Researcher: The binder covers a patch of helices and loops on a VRR-NUC domain-containing protein, where hydrophobic side chains lie among charged and polar ones.

The target sequence is: MTELSEQQIQNKIIRDARNIPYKGRTLSDYIVHVPNGGKRSQRVGKAMQYGGVKRGYPDLVIDIARGGFHGLRIEIKKPDDGTVSPHQVERLQMLTDEGYRAVVTEGYQETMDEILNYLSLWP

The starting minibinder, 65 residues long, is: MSAPERLIANVRANFESGRETKQQSLDLLEAGLAILMALEKNPPSFKRRVGAQFDELMREVREAQ

The predicted pose of the binder on its target:
């Protein structure tokens, strides 16, 4: 049995979030997937970079403010096989400096646990 | 303490101290319960035990003042 890819983990989180009620909507309404992976033509990739897509930006954006943070940003890695690139490290630090909670997680379970932990912070 | 159990404890504390309203508390508990049930690594007995804690706190919050 093959472990899920980072993209498959991310897709599962988004799919499951559609079934999680929150504030009269679903949790998925507050989670944005940043398209920084997957295959694309060279032309499409260049157009995205020209349009402001940032290398190393975290995979998930959670637009919910808790615990004094402006929001949650998560870089998702496969368990035991994920490497955090220098671009990812730099971006996570920039976000932390600006008052976001910016973290790396390994796998589906850890990511969902982080979301729970974040939601449990003070208002 | 597991993340779902921590959320229960924190919501109770924040609600009882007045830092969160009834509706805010219920929103968090509803989301937390749904996440508990979605997590594949949680065995059924854990889901039942912690799910009951969610249900009880939601009832307490709904019935409060």
């Amino acid at each position: 049995m093959t472990e899920l890819s980072e993209q498959q983990i991310q897709n599962k989180i988004i799919r499951d979030a559609r079934n999680i009620p929150y504030k009269g909507r679903t949790l998925s309404d507050y989670i944005v997937h940043v398209p920084n992976g997957g295959k694309r033509s060279q032309r499409v990739g260049k157009a995205m970079q020209y349009g402001g897509v940032k290398r190393g930006y975290p995979d998930l954006v959670i637009d919910i403010a808790r615990g004094g943070f402006h929001g949650l940003r998560i870089e998702i890695k496969k368990p035991d096989d994920g490497t955090v690139s220098p671009h990812q490290v730099e971006r996570l630090q920039m976000l932390t400096d600006e008052g976001y909670r910016a973290v790396v997680t390994e796998g589906y379970q850890e990511t969902m646990d982080e979301i729970l932990n974040y939601l449990s912070l003070w208002p | 303490m597991s993340a779902p159990e921590r959320l229960i404890a924190n919501v109770r504390a924040n609600f009882e101290s007045g830092r969160e309203t009834k509706q805010q508390s219920l929103d968090l508990l509803e989301a937390g319960l749904a996440i508990l049930m979605a997590l594949e690594k949680n065995p059924p007995s854990f889901k039942r035990r912690v799910g009951a804690q969610f249900d009880e706190l939601m009832r307490e919050v709904r019935e409060a003042q």

How do they fit together?

Modeller: The structures and binding changes all come from computed predictions of each variant's interface, not from measurement. The binder's first helix lies against target D113, L116, N117 and S120. Its second helix covers target I20, Y22, M112 and L119, and the loops at either end form salt bridges with target R66 and K12.

Researcher: The first variant combines N14->M in the binder's first helix with G32->I in its second. N14 only grazes the target from S120 to P123, and G32 grazes target L116. What happens?

Modeller: Predicted binding is greatly reduced, and the binder cannot be placed reliably. Both substitutions add hydrophobic bulk, perhaps where there is little room, but their effects cannot be separated. The start remains the working design.

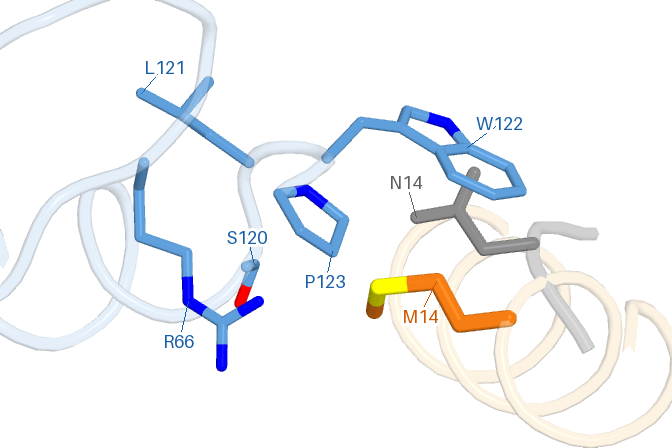
N14->M near target R66, S120, L121, W122 and P123, with the old side chain gray, the new one orange and target residues blue. Here and below, any dashes link polar atoms that lie close in one sampled model; a bond that most other predictions lack is treated as absent in the text.

Researcher: Binder P4, early in the first helix, rests against target L116. What about P4->F?

Modeller: This variant is predicted to bind more weakly and is dropped. F4 still meets L116, but distant binder residues L39 and K41 lose contact with target Q109, suggesting that the ring shifts the whole binder.

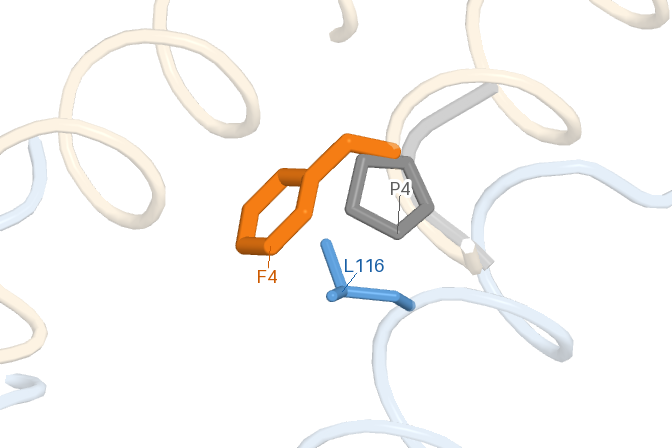
P4->F beside target L116.

Researcher: Binder A38 ends the second helix and hardly reaches target Y108. How does A38->L fare?

Modeller: Predicted affinity is much higher, and L38 enters the working design. It lies against target D16 and I20. Leucine probably fills space that alanine's methyl group leaves open, burying more of the hydrophobic I20 side chain.

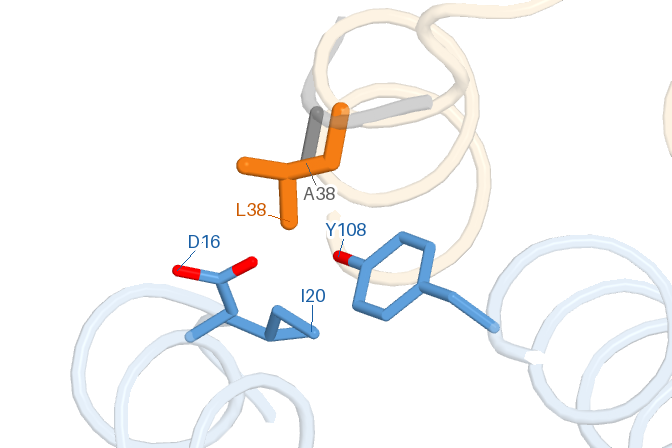
A38->L with target D16, I20 and Y108.

Researcher: In the following loop, binder N42 hydrogen-bonds to target Q109. What does N42->E do?

Modeller: Predicted binding is improved, so E42 is carried forward. It also hydrogen-bonds to Q109. Its longer reach or its charge may help, but the contacts alone do not explain the gain.

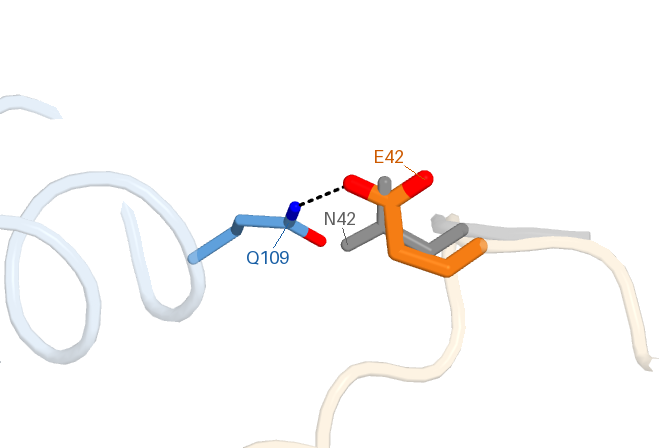
N42->E beside target Q109.

Researcher: Between the helices, binder E20 forms a salt bridge with target R66 and touches P123. And E20->M?

Modeller: Predicted affinity is lower, and E20 stays. M20 keeps the P123 contact but cannot form the salt bridge, and binder L28 also parts from R66. Those losses plausibly outweigh a new hydrogen bond from the backbone of binder K41 to target Q109.

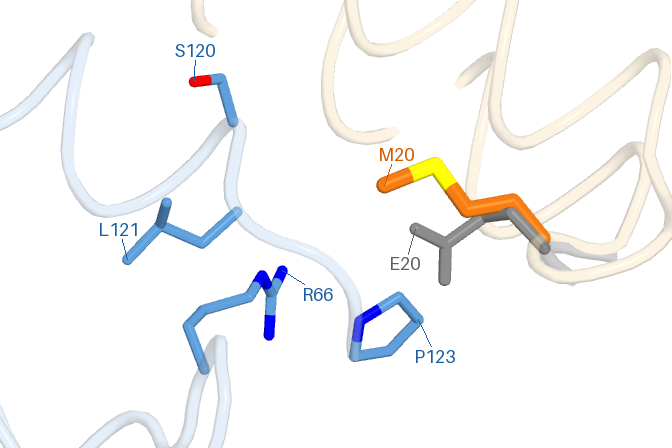
E20->M with target R66, S120, L121 and P123.

Researcher: Binder Q24, in the second helix, has no lasting contact with the target. What follows from Q24->D?

Modeller: It is predicted to be severely damaging and is set aside. No dependable bound arrangement emerges, so contacts offer no explanation. A short, charged side chain might be costly near the interface or might unsettle the helix.

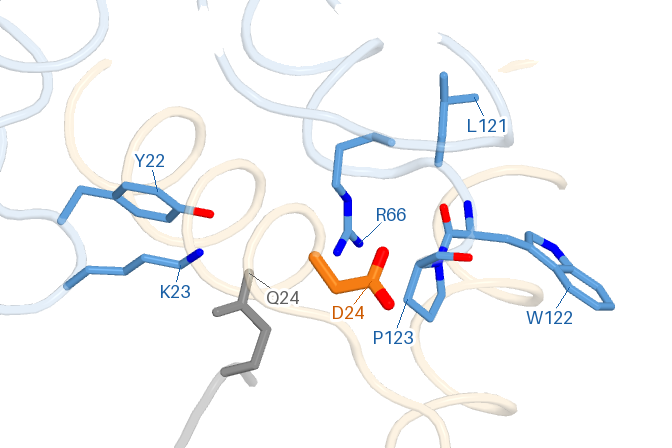
Q24->D laid onto the working design's pose, with target Y22, K23, R66, L121, W122 and P123.

Researcher: Take L28->F with A31->L, both in the second helix. Binder L28 sits against target R66 and L119, while A31 just brushes target I20, P21 and Y22.

Modeller: That variant is predicted to bind far more weakly, and neither substitution is kept. F28 adds Y22 to the leucine's partners, and L31 meets target I20, Y22 and L119. The added bulk may hold the helix away from its preferred seat, though neither residue can be singled out.

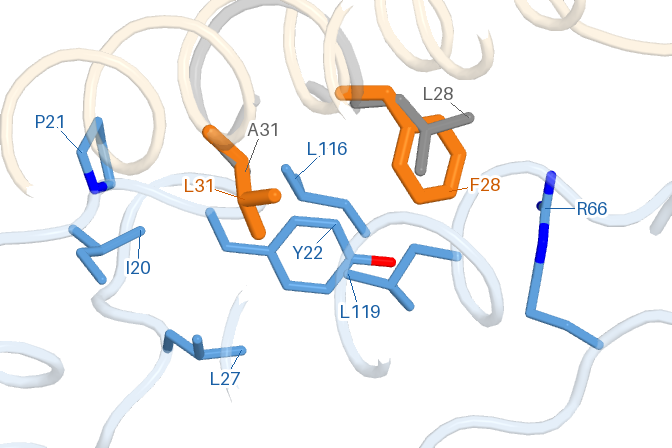
L28->F and A31->L with target I20, P21, Y22, L27, R66, L116 and L119.

Researcher: What about L28->Y alone, replacing the same leucine against target R66 and L119?

Modeller: Predicted binding is sharply reduced, so L28 stays. Y28 keeps both partners, reaches target Y22 and hydrogen-bonds to R66. Since both aromatic variants fare badly, this position probably lacks room for a ring, whatever contacts it adds.

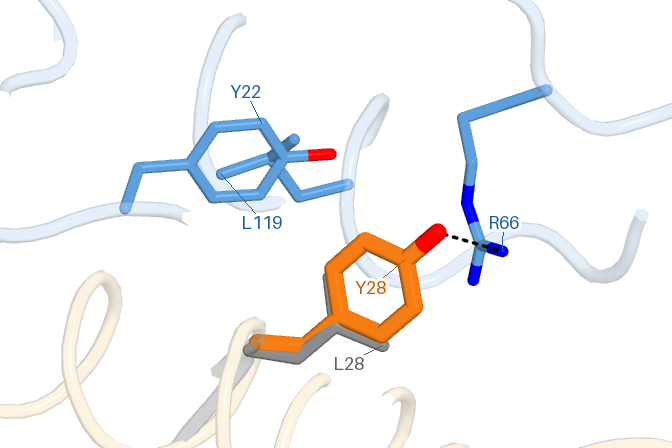
L28->Y with target Y22, R66 and L119.

Researcher: Binder E30, also in the second helix, leans on target P21. How does E30->W compare?

Modeller: Predicted binding is about unchanged, and E30 is retained. The tryptophan only skims P21, which suggests that this contact contributes little.

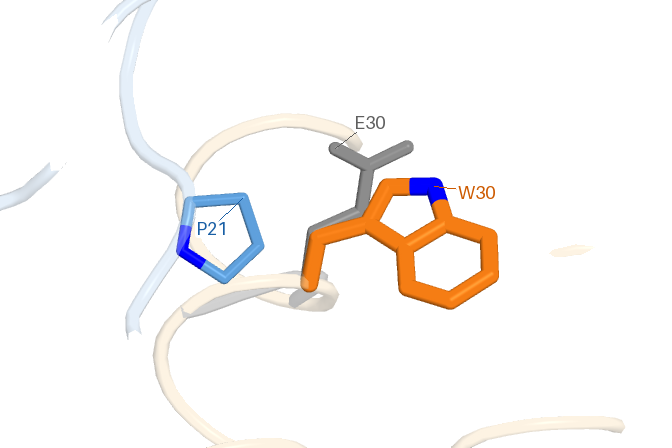
E30->W beside target P21.

Researcher: In the first helix, binder P4 touches target L116, and L7 touches L116 and S120. What do P4->Y and L7->V do together?

Modeller: The pair is predicted to be tolerated, with no clear gain, and is not adopted. Both positions keep their partners, and Y4 also touches and hydrogen-bonds to target D113. Among other shifts, binder N14 replaces N10 in bonding to the backbone of target S120, and binder R6 loses its bond to target N117. Gains and losses may cancel.

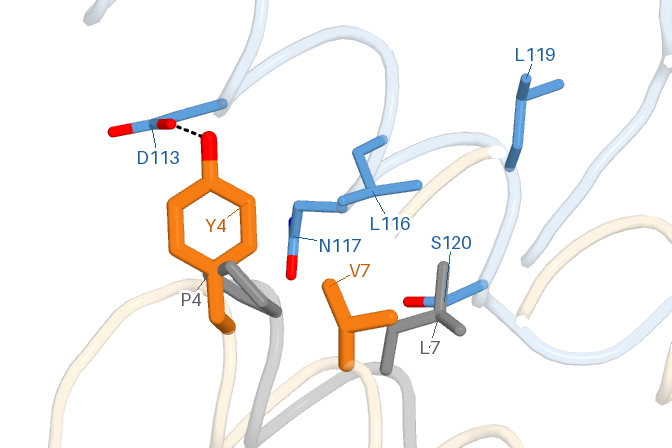
P4->Y and L7->V with target D113, L116, N117, L119 and S120.

Researcher: And L7->W alone, at that same contact with target L116 and S120?

Modeller: Predicted affinity is much lower, and the variant is discarded. W7 additionally reaches target L119, but binder D27 loses target Y22 and K23, and binder L28 loses target R66. The large ring may lever the second helix away.

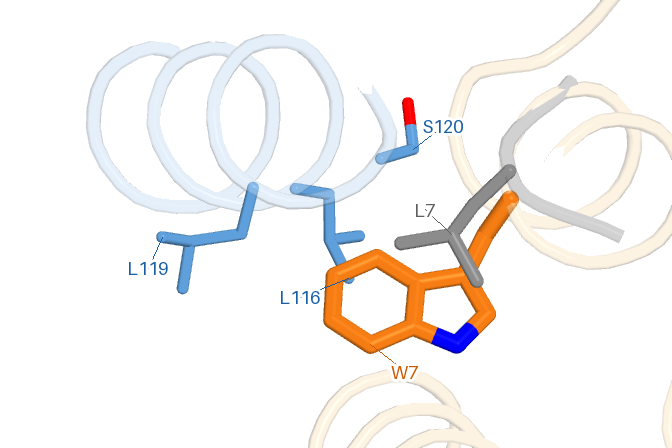
L7->W with target L116, L119 and S120.

Researcher: What if L7->I puts leucine's isomer against target L116 and S120?

Modeller: Predicted binding is reduced, though less than with tryptophan, and L7 remains. I7 touches target L116, L119 and S120, so no lost partner accounts for it. Side-chain shape may matter, but branching near the backbone is not a sufficient explanation, since valine is tolerated alongside Y4.

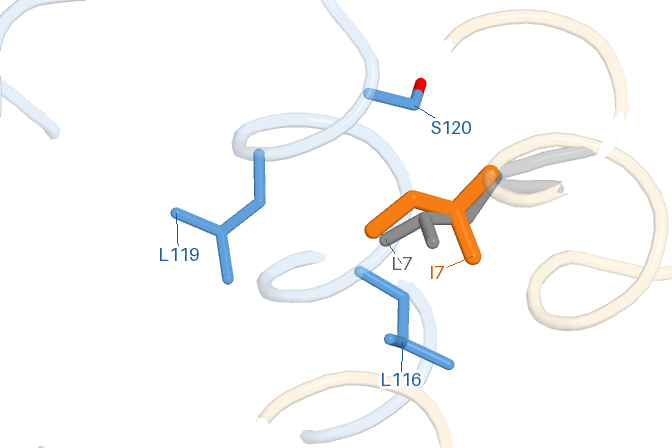
L7->I with target L116, L119 and S120.

Researcher: Now pair E20->M with L28->T. Binder E20 has its salt bridge to target R66 and contact with P123, and L28 lies against target R66 and L119.

Modeller: This variant is predicted to bind more tightly and becomes the working design. M20 touches P123, while T28 hydrogen-bonds to R66 and still meets L119. Binder N14 takes over from N10 at the backbone of target S120 and touches W122, and binder Q24 reaches P123. Since E20->M alone lowers predicted affinity, T28 makes the difference in this background, perhaps by giving R66 a compact replacement polar partner. Its effect without M20 is unknown.

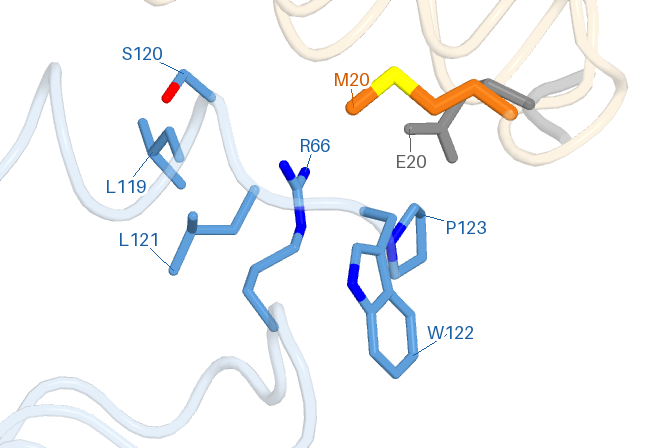
E20->M with target R66, L119, S120, L121, W122 and P123.

Researcher: Binder R19, in the loop between the helices, rests on target W122. What comes of R19->Q?

Modeller: Predicted affinity is about the same, so R19 stays. Q19 makes only glancing contact with target W122 and P123, implying that the arginine's packing is dispensable.

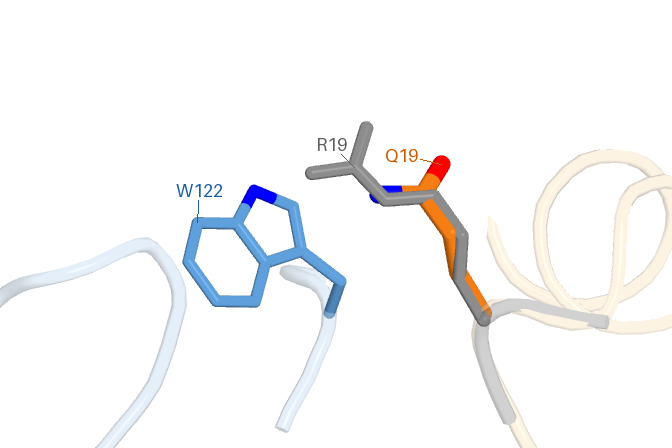
R19->Q beside target W122.

Researcher: Binder N14 now hydrogen-bonds to the backbone of target S120 and touches W122. How about N14->Q?

Modeller: There is little change in predicted binding, and N14 is kept. Q14 preserves those contacts and adds a hydrogen bond to the W122 backbone. Either amide seems to serve, with the extra bond perhaps offset by the cost of ordering a longer side chain.

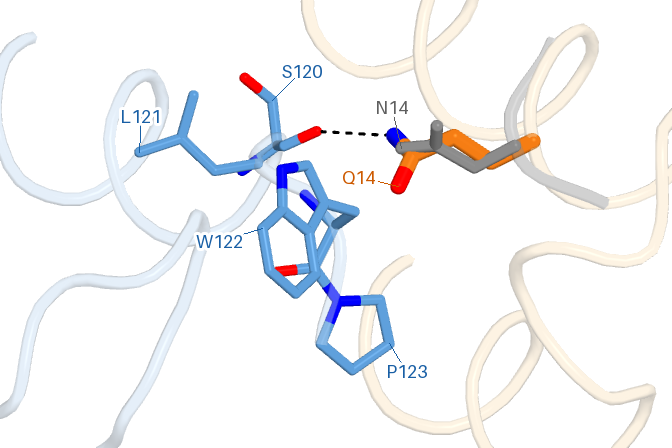
N14->Q with target S120, L121, W122 and P123.

Researcher: Binder Q24 now sits against target P123. What does Q24->F give?

Modeller: It is predicted to be tolerated, without a clear advantage, and is not carried forward. F24 spreads across target K23, R66 and P123. There appears to be room for a ring here, but covering flexible, charged side chains may earn little.

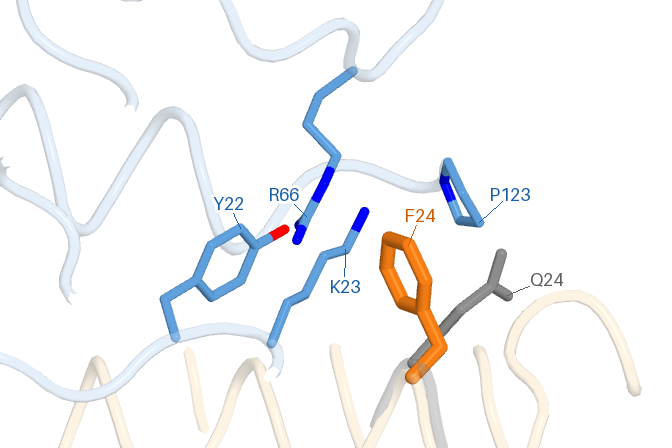
Q24->F with target Y22, K23, R66 and P123.

Researcher: Returning to binder R19 and its contact with target W122, what about R19->S?

Modeller: Predicted binding is essentially unchanged, as is the working design. Serine scarcely reaches target W122 and P123. Like glutamine, it suggests that neither length nor positive charge is needed here.

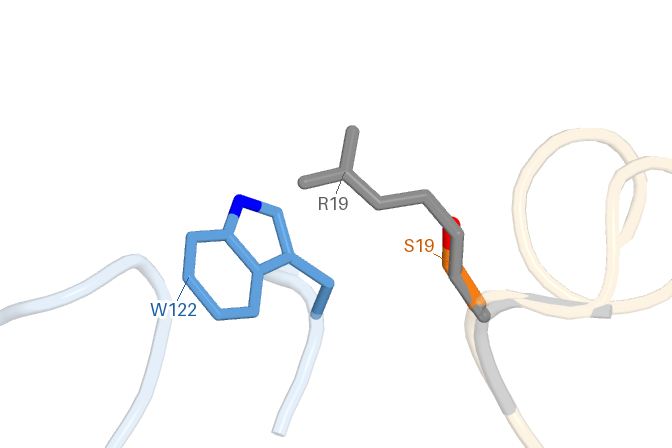
R19->S beside target W122.

Researcher: In the first helix, binder N10 touches and hydrogen-bonds to target S120. How does N10->T fare?

Modeller: The variant is predicted to bind about as tightly, and N10 stays. T10 touches S120 without the hydrogen bond, and binder N14 loses contact with target W122. Neither interaction seems decisive.

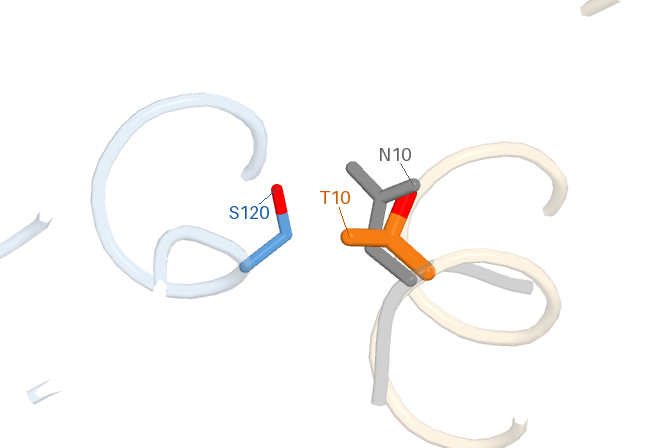
N10->T beside target S120.

Researcher: Binder L38 lies against target D16 and I20. What is the effect of L38->I?

Modeller: Predicted affinity holds roughly level, and L38 is retained. I38 meets the same residues, so hydrophobic bulk probably matters more here than exact shape.

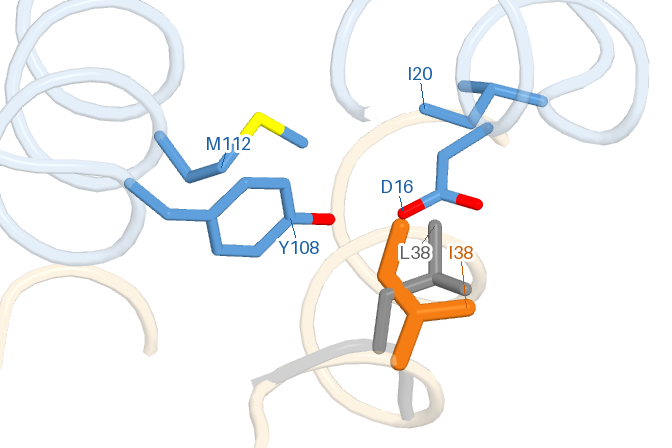
L38->I with target D16, I20, Y108 and M112.

Researcher: Which design ranks highest overall?

Modeller: The one carrying E20->M, L28->T, A38->L and N42->E. It is predicted to bind far more tightly than the start, with a confidently modelled interface.

Its sequence is: MSAPERLIANVRANFESGRMTKQQSLDTLEAGLAILMLLEKEPPSFKRRVGAQFDELMREVREAQ

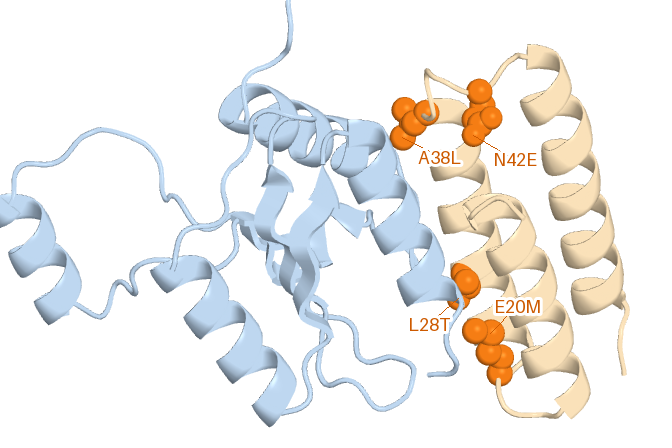
The final complex, with the target pale blue, the binder pale orange and side chains that differ from the start as orange spheres.

Researcher: What does this target want from a binder?

Modeller: The predictions favor aliphatic side chains over target I20, M112, L116 and L119, supplied by binder L7, A34, I35, L38 and L39. The clearest gain is at binder position 38, where leucine or isoleucine serves, while position 7 prefers leucine among the single substitutions.

Around that core, they favor a polar partner for target R66, with binder T28 plus M20 ranking above L28 plus E20. Glutamate is preferred to asparagine at binder position 42, although its bond to target Q109 does not persist in the final model. That model also pairs binder E40 with target K12, binder R6 with target N117, and an amide at binder position 14 with the backbone of target S120. Binder positions 10, 19 and 30 tolerate the replacements tried.

The predictions disfavor aromatic rings at binder position 28, tryptophan or isoleucine at 7, aspartate at 24, the M14 and I32 pair, and either F4 or M20 introduced alone. They appear to reward a side chain that fits the available space over one that simply touches more of the target.